# Editing a nanobody against a bacterial ubiquitin-like protein

Our starting design is a nanobody that sets all three CDR loops against a bacterial ubiquitin-like domain-containing protein, possibly represented here by a single domain.

Target: MPKINVTIIDATGNKEQEAALPDDAPISRIMEVLLPKMKMPLTGPDNEPLSYKFHHKASGRQLKDSQTLSEAGVKEGDVLRLHPEITAG

Starting design: QVQLQESGGGLVQAGGSLRLSCAASGSIDSGYVMGWYRQAPGKQRELVAVIFLSVTYYADSVKGRFTISRDNAKNTVYLQMDSLRPEDTAVYYCNADDILKVGEEYWGQGTQVTVSS

Computed backbone of the complex, before any changes:
């Protein structure tokens, strides 16, 4: 599968991580791997569950987990921000 | 520090089947895109198939004939090659590439597949 080089920024903007991500895998599957490898917290301050979304800097859009990076229009060298969200529960 | 060891190559008649295995050892995890490339004499190495988690990708020349699979418990990737043709003759290399360690990729030493007409 083709890979696309991106820069991943955590929610604070303090950490930048270069990655070569499969561009035809669902974002949900990429997140399954990415979050543990980047040691991202899975619970918030009150132990509420967190999930993460990609925010695509170039388009200004939050990407859907069911999309691939290719379907979302992510291009070589783009910036993706990890945005935590409280999971409904 | 990942080591890859291919096995399962050999001589087979056209129309036959082979199954290649790639055993991975060292610091490998599910964050690797793993797969198979091949190189025939005098030709450039070409992608055959890759797998990330359960998502697969195949070169057009092998779609419908080859199947890649992964056994995470054994850290092993397989290439099932069916309906083999003489043009599939090549050295097959296993590859592993971590999505977060850009530029760090690992290769096996290769296994020869020879398909006689």
């Amino acid at each position: 599968m083709p890979k696309i080089n991106v820069t991943i920024i955590d929610a604070t903007g303090n950490k930048e991580q270069e990655a070569a991500l499969p561009d035809d895998a669902p974002i949900s599957r990429i997140m399954e791997v990415l979050l543990p490898k980047m040691k991202m917290p899975l619970t918030g301050p009150d132990n509420e569950p967190l999930s993460y979304k990609f925010h695509h800097k170039a388009s200004g859009r939050q990407l859907k987990d069911s999309q691939t990076l290719s379907e979302a229009g992510v291009k070589e060298g783009d910036v993706l921000r990890l945005h935590p969200e409280i999971t409904a529960g | 520090q990942v080591q890859l060891q291919e096995s399962g190559g050999g001589l087979v008649q056209a129309g036959g089947s082979l199954r290649l295995s790639c055993a991975a050892s060292g610091s490998i995890d599910s964050g690797y895109v793993m797969g198979w490339y091949r190189q025939a004499p005098g030709k450039q190495r070409e992608l055959v198939a890759v797998i990330f988690l359960s998502v697969t990708y195949y070169a057009d020349s092998v779609k419908g004939r080859f199947t890649i699979s992964r056994d995470n418990a054994k850290n092993t990737v397989y290439l099932q090659m069916d309906s083999l043709r003489p043009e599939d003759t090549a050295v097959y290399y296993c590859n592993a590439d971590d999505i977060l360690k850009v530029g760090e990729e690992y290769w096996g030493q290769g296994t020869q597949v020879t398909v006689s007409s």

Numbering runs sequentially along each chain, with no antibody scheme. Every structure and binding outcome here is computed rather than measured.

CDR2 covers the target's N-terminal Met1 and the helix carrying Arg29 and Val33. CDR3 lies along the target strand from Gln17 to Leu21, while binder Asp29, Asp97 and Asp98 pair with target lysines. This design is our first lead, and each mutant is compared with the current lead.

## 1. V50M + F52Y + L100M

Q: Binder Val50 touches target Met1, Phe52 covers target Met1, Pro22, Ile30 and Val33, and Leu100 nestles among target Gln17, Ala19, Leu34 and Lys37. Would V50M + F52Y + L100M give a better binder?

A: No, a far worse one is predicted, with no reliable pose. We cannot tell which edit is responsible, and we keep the starting design.

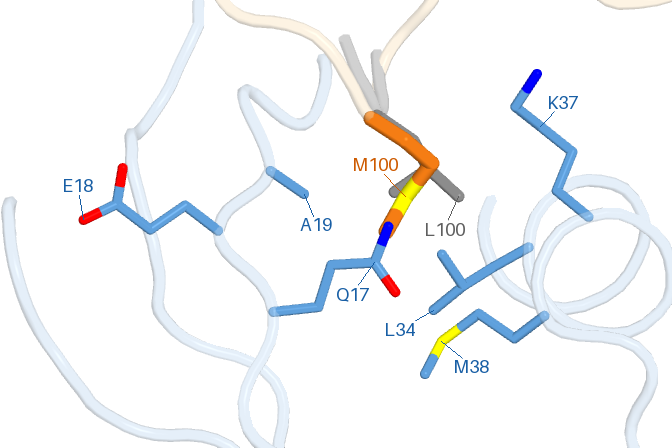
L100M is shown with the old side chain gray, the new one orange, and nearby target residues, including Leu34 and Lys37, blue. Each close-up shows one of several predicted models, with close polar atoms joined by dashes; the text counts only contacts that most of the models share.

## 2. G31A + I99F

Q: Binder Gly31 grazes target Val33 and Lys37, while Ile99 rests on target Leu21 and shares a backbone hydrogen bond with Ala20. What would you expect from G31A + I99F?

A: Expect much weaker binding. No dependable pose emerges; perhaps phenylalanine crowds the backbone pairing, though it is not tested alone.

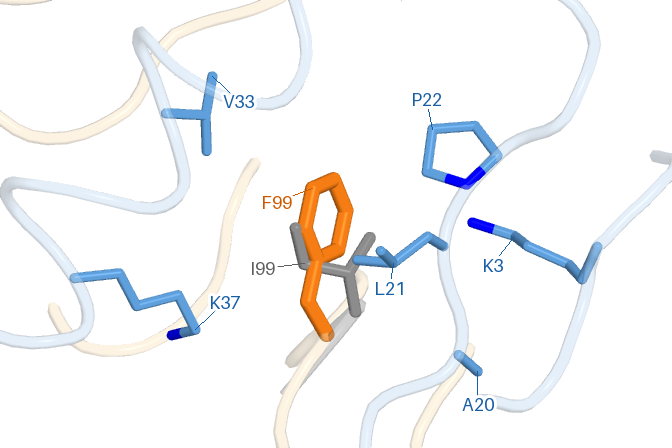
I99F appears near target Ala20, Leu21 and Pro22.

## 3. Y57T + L100D

Q: Binder Tyr57 lies against target Met1 and Pro2, and Leu100 sits between the target's strand and helix. Is Y57T + L100D expected to increase affinity?

A: No, a large decrease is expected, and the binder cannot be placed confidently. A charge beside target Leu34 could be costly, as could losing the tyrosine ring.

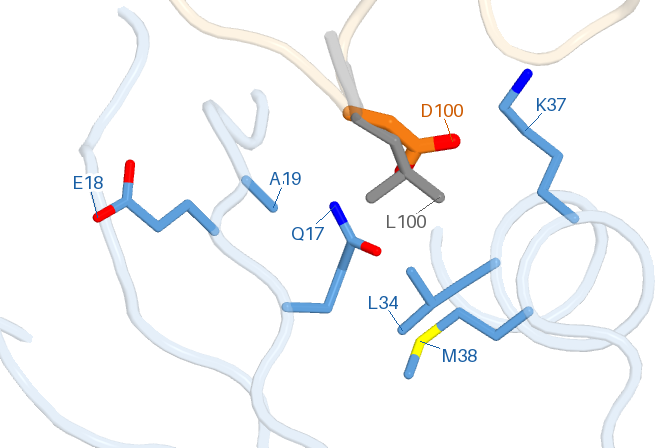
L100D is laid onto the earlier pose, near target Ala19, Leu34 and Lys37.

## 4. S30D + V33I + Y57H

Q: Binder Ser30 brushes target Val33, the binder's own Val33 just reaches target Lys3 and Pro22, and Tyr57 covers target Met1 and Pro2. After S30D + V33I + Y57H, does the nanobody bind more or less avidly?

A: More avidly, by prediction, so this becomes the current lead. Binder Asp30 stays peripheral, Ile33 settles against target Lys3 and Pro22, and His57 keeps target Met1 while hydrogen bonding to Asp24. Either the fuller packing or the new polar partner could explain the gain.

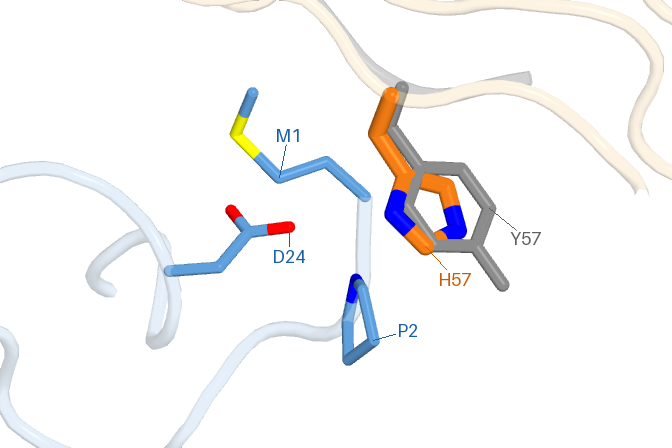
Y57H is shown with target Met1, Pro2 and Asp24.

## 5. I33V

Q: Binder Ile33 now leans on target Lys3 and Pro22. Gain, loss or no change from reverting it with I33V?

A: Essentially no change is predicted, and the current lead keeps Ile33. Valine only skims target Lys3, so the extra packing seems dispensable. That points to Y57H or S30D for the earlier gain, with histidine offering the clearer structural explanation.

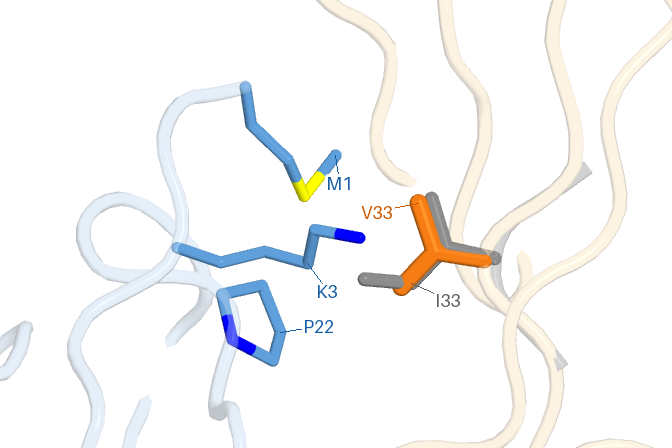
I33V appears beside target Met1, Lys3 and Pro22.

## 6. D30L + G31I + I33V

Q: Binder Asp30 and Gly31 lightly touch the target helix, and Ile33 meets target Lys3 and Pro22. Would D30L + G31I + I33V improve on what we have?

A: No, a worse binder is predicted. Leu30 gains a backbone hydrogen bond to target Lys37, but Ile31 finds no stable partner, and CDR3 loses packing on target Ala19 and Ala20. Since I33V alone is neutral, the new hydrophobic side chains at 30 and 31 are the likelier cause.

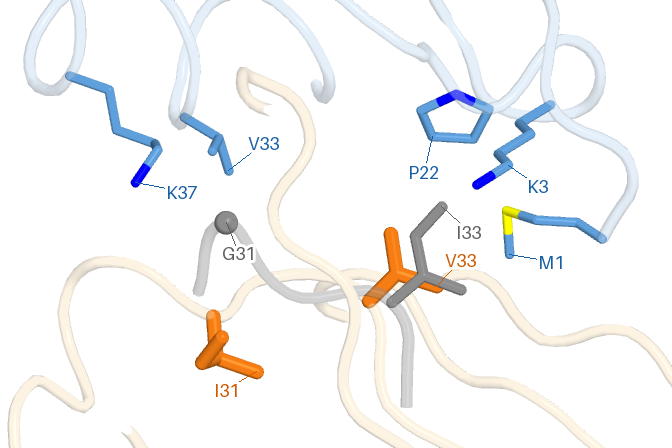
I33V and G31I are shown with target Lys3, Pro22, Val33 and Lys37.

## 7. L53R + I99F + L100E

Q: Binder Leu53 rests on target Arg29 and Val33, Ile99 on target Leu21, and Leu100 reaches target Leu34. What should we expect from L53R + I99F + L100E?

A: Expect far weaker binding, with no trustworthy pose. Replacing two packing leucines with charged residues plausibly spoils the hydrophobic contact, and phenylalanine may add strain.

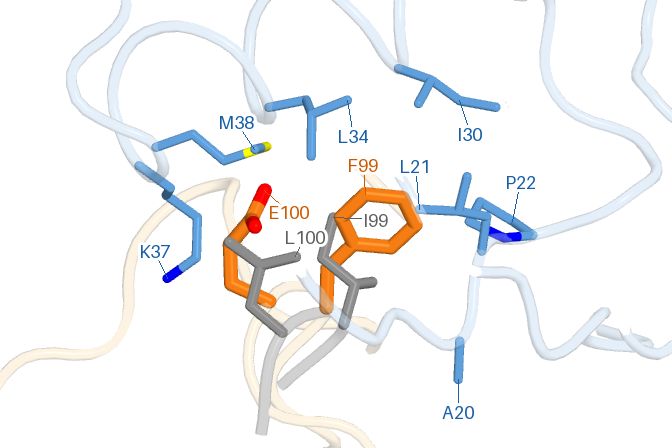
I99F and L100E are overlaid on the earlier pose, near target Leu21, Leu34 and Lys37.

## 8. S54V + V55A + V102I

Q: Binder Ser54 hydrogen bonds to target Arg29, Val55 touches target Met1 and Ala25, and Val102 spans target Glu18 to Ala20. Should S54V + V55A + V102I raise affinity?

A: No, a large drop is expected. Val54 has no lasting contact, Ala55 only grazes target Asp24 and Ala25, and Ile102 loses target Ala20. Removing a hydroxyl and loosening the packing in both loops may add up.

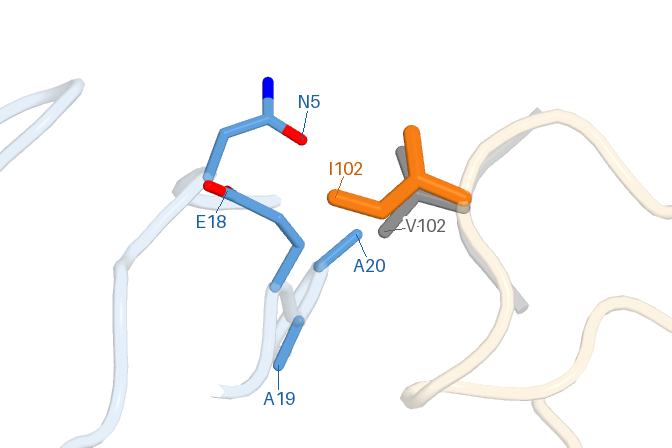
V102I appears with target Asn5, Glu18, Ala19 and Ala20.

## 9. L53Q + D98R + L100Q

Q: Binder Leu53 and Leu100 press against the target helix, and Asp98 forms a salt bridge with target Lys37. After L53Q + D98R + L100Q, is binding tighter or looser?

A: Much looser, the prediction says, and the pose is uncertain. Glutamines would weaken hydrophobic packing, while arginine could repel target Lys37.

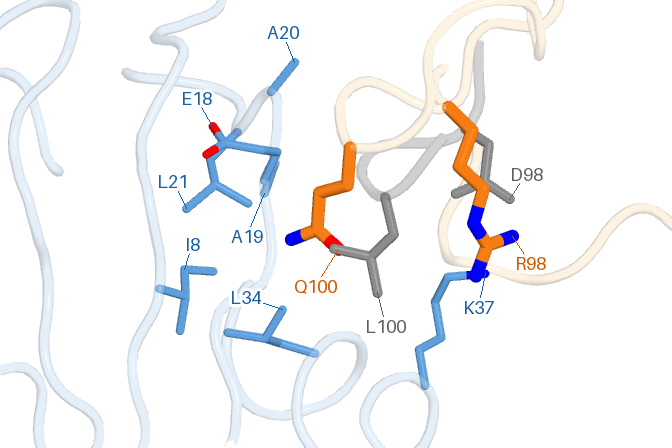
L100Q and D98R are laid onto the earlier pose, near target Ala19, Leu34 and Lys37.

## 10. L53G + V55I + V102N

Q: Binder Leu53 contacts target Arg29 and Val33, Val55 meets target Met1 and Ala25, and Val102 follows the target strand. Gain, loss or no change from L53G + V55I + V102N?

A: A predicted loss. Ile55 keeps target Ala25, but Gly53 and Asn102 hardly reach the target. Binder Lys101 and His57 gain hydrogen bonds to the target backbone, apparently too little to repay the lost packing.

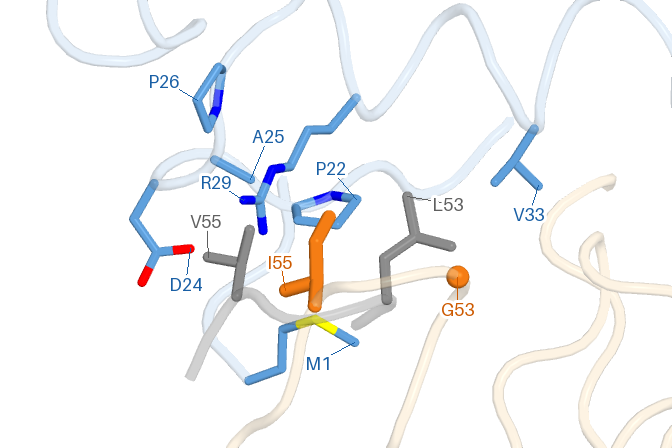
V55I and L53G are shown with target Ala25, Arg29 and Val33.

## 11. L100W

Q: Binder Leu100 hydrogen bonds through its backbone to target Gln17 and fits against Ala19, Leu34 and Lys37. Would L100W alone give a better binder?

A: No, the predicted result is far worse. Tryptophan additionally reaches target Ile8 and Met38, but the backbone bond disappears and binder Val102 loses target Ala20. The large ring probably pushes CDR3 out of alignment, so touching more does not ensure a better fit.

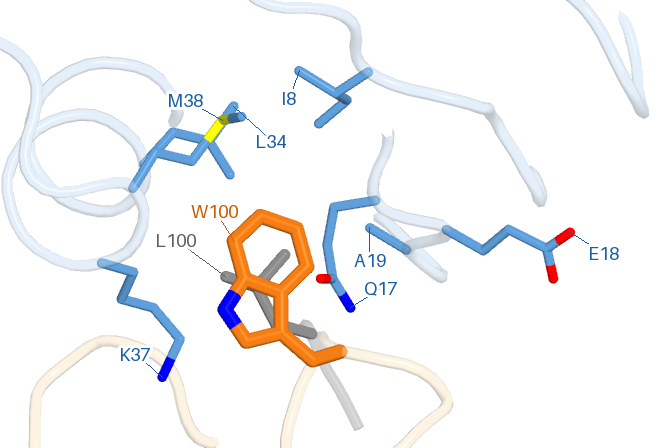
L100W appears among target Ile8, Gln17, Leu34 and Met38.

## 12. G31A + S54T

Q: Binder Gly31 skims target Val33 and Lys37, and Ser54 bonds to target Arg29. What would you expect from G31A + S54T?

A: Expect stronger binding; both edits join the current lead. Ala31 now rests on target Lys37 and binder Ile99 gains packing on target Ala20, although Thr54 has no steady contact, Asp98 loses its salt bridge and Leu100 leaves target Ala19. Alanine's methyl may fill a small gap, but neither edit is isolated. Its acceptance here also casts suspicion on I99F in mutant 2.

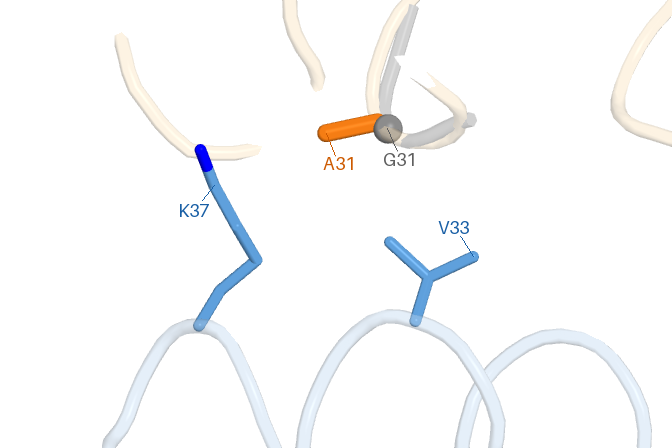
G31A is shown beside target Val33 and Lys37.

## 13. I51V

Q: Binder Ile51 makes only glancing contact with target Met1. Is I51V expected to increase affinity?

A: No, little change is expected, and we keep isoleucine. Valine makes no persistent target contact, suggesting that this position contributes little directly.

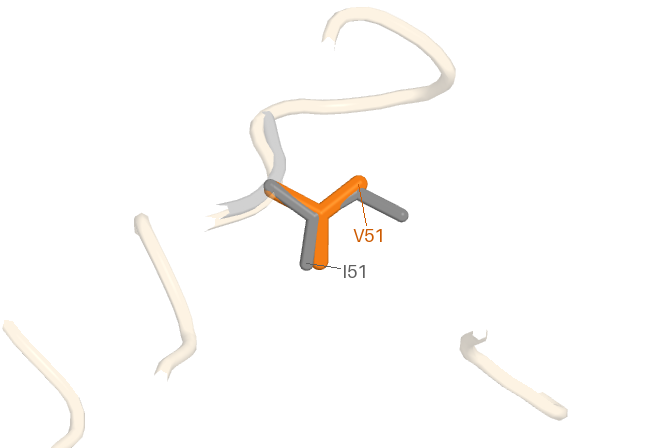
I51V is shown with no target residue close enough to draw.

## 14. V50I + L100W

Q: Binder Val50 touches target Met1, while Leu100 meets target Gln17, Leu34 and Lys37. After V50I + L100W, does the nanobody bind more or less avidly?

A: Far less avidly, as modelled, and without a credible pose. Tryptophan alone is already damaging, so we learn little about V50I.

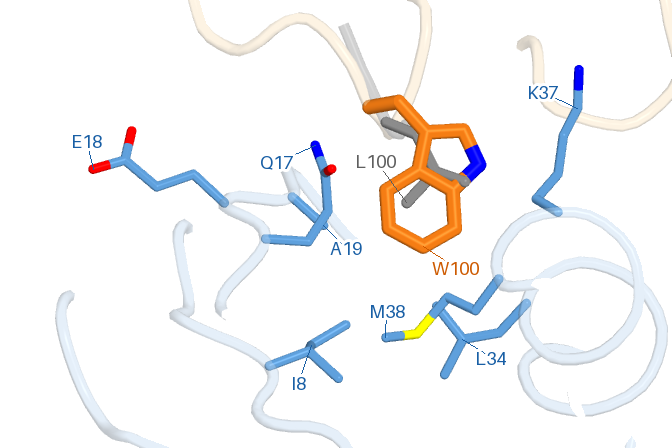
L100W appears near target Gln17, Leu34 and Lys37.

## 15. D30T + A31F + V55G

Q: Binder Asp30 brushes target Val33, Ala31 rests on target Lys37, and Val55 on target Ala25. Gain, loss or no change from D30T + A31F + V55G?

A: A large predicted loss. Thr30 has no stable partner, Phe31 contacts target Pro36 and Lys37, and the Gly55 backbone bonds to target Glu32. Binder Phe52 gains target Ala25 but loses Ile30 and Val33, suggesting a shifted pose that sacrifices central packing.

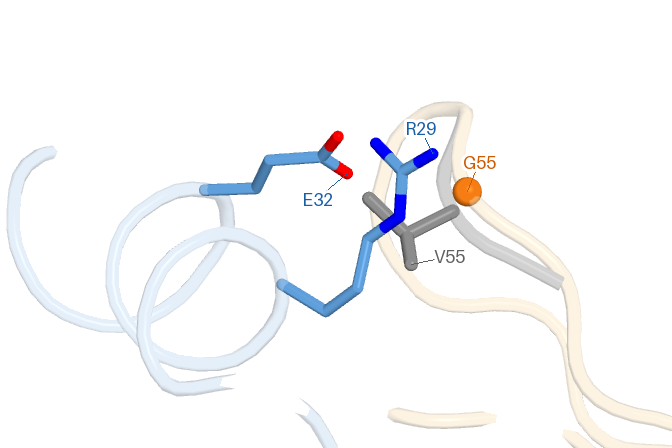
V55G is shown near target Arg29 and Glu32, with the old binder laid onto the new pose.

## 16. L53S + L100D + V102I

Q: Binder Leu53 and Leu100 lie against the target helix, and Val102 against its strand. Would L53S + L100D + V102I give us a better binder?

A: No, a much worse one is predicted, with no settled pose. Serine and aspartate probably cannot replace the leucines' nonpolar surfaces.

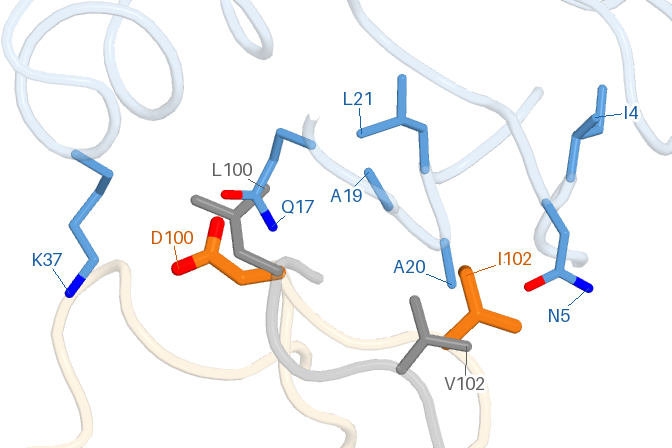
V102I and L100D are overlaid on the earlier pose, near target Gln17, Ala19 and Ala20.

## 17. A31F + L100F

Q: Binder Ala31 and Leu100 both touch target Lys37, and the leucine also reaches target Gln17 and Leu34. What do you expect from A31F + L100F?

A: Expect much weaker binding. There is no reliable pose to inspect, but two rings around the same lysine may be too bulky.

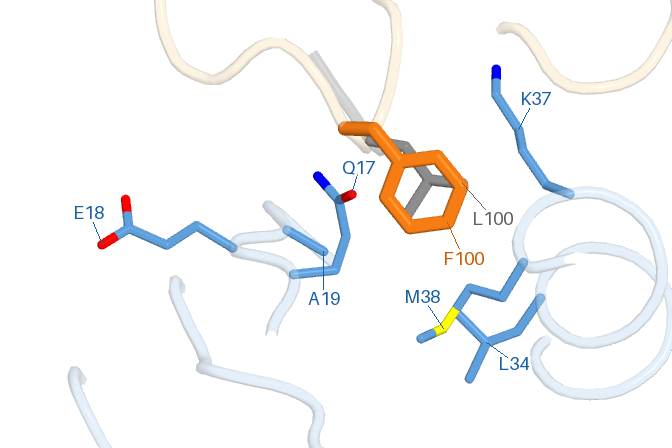
L100F appears with target Gln17, Leu34 and Lys37.

## 18. D97A

Q: Binder Asp97 forms a salt bridge with target Lys3. Is D97A expected to increase affinity?

A: Yes, an increase is expected, and the edit enters the current lead. Alanine only grazes target Lys3, so the contacts do not explain the gain. Possibly the salt bridge fails to repay the cost of stripping water from aspartate.

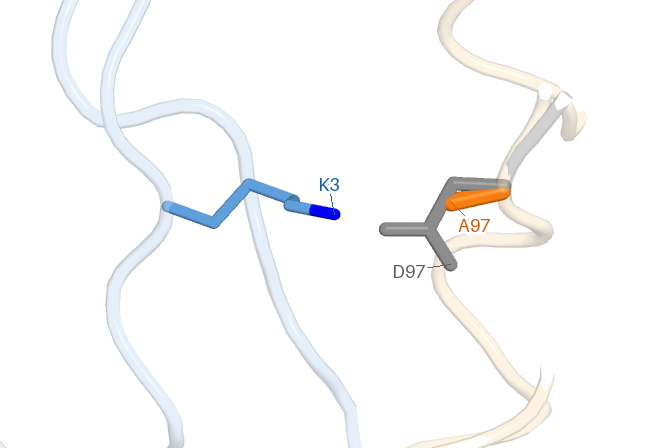
D97A is shown beside target Lys3.

## What this target wants

The best design carries S30D + G31A + V33I + S54T + Y57H + D97A. It is predicted to bind far better than the start, with a confidently modelled interface.

Final design: QVQLQESGGGLVQAGGSLRLSCAASGSIDDAYIMGWYRQAPGKQRELVAVIFLTVTHYADSVKGRFTISRDNAKNTVYLQMDSLRPEDTAVYYCNAADILKVGEEYWGQGTQVTVSS

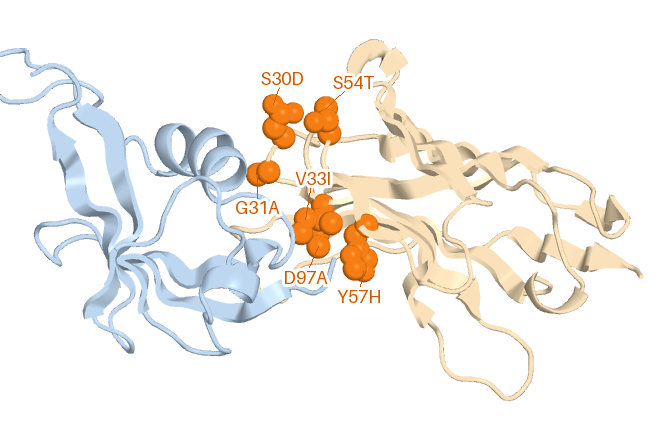
The final complex shows the target in pale blue and the binder in pale orange, with side chains that differ from the start as orange spheres.

The predictions favor a CDR3 held along the target strand by backbone hydrogen bonds, from binder Ile99 to target Ala20 and from binder Leu100 to target Gln17, with medium aliphatic side chains at 99, 100 and 102. Every mutant replacing Leu100 fares far worse, although only tryptophan is tested alone.

In CDR2, they favor keeping hydrophobic Val50, Phe52, Leu53 and Val55 over the target surface formed by Met1, Pro22, Ala25 and the helix. Polar partners line the edge: binder His57 bonds to target Asp24, and Thr54 bonds to target Arg29 in the final model, despite lacking that contact when introduced.

In CDR1, small Ala31 and acidic Asp29 suit target Lys37, while binder position 33 accepts valine or isoleucine. At binder position 97, alanine is favored over a salt-bridging aspartate. The predictions argue against bulk at 31, aromatic rings at 99 or 100, and trading the packing leucines for polar or charged residues, though most of these warnings come from combined edits.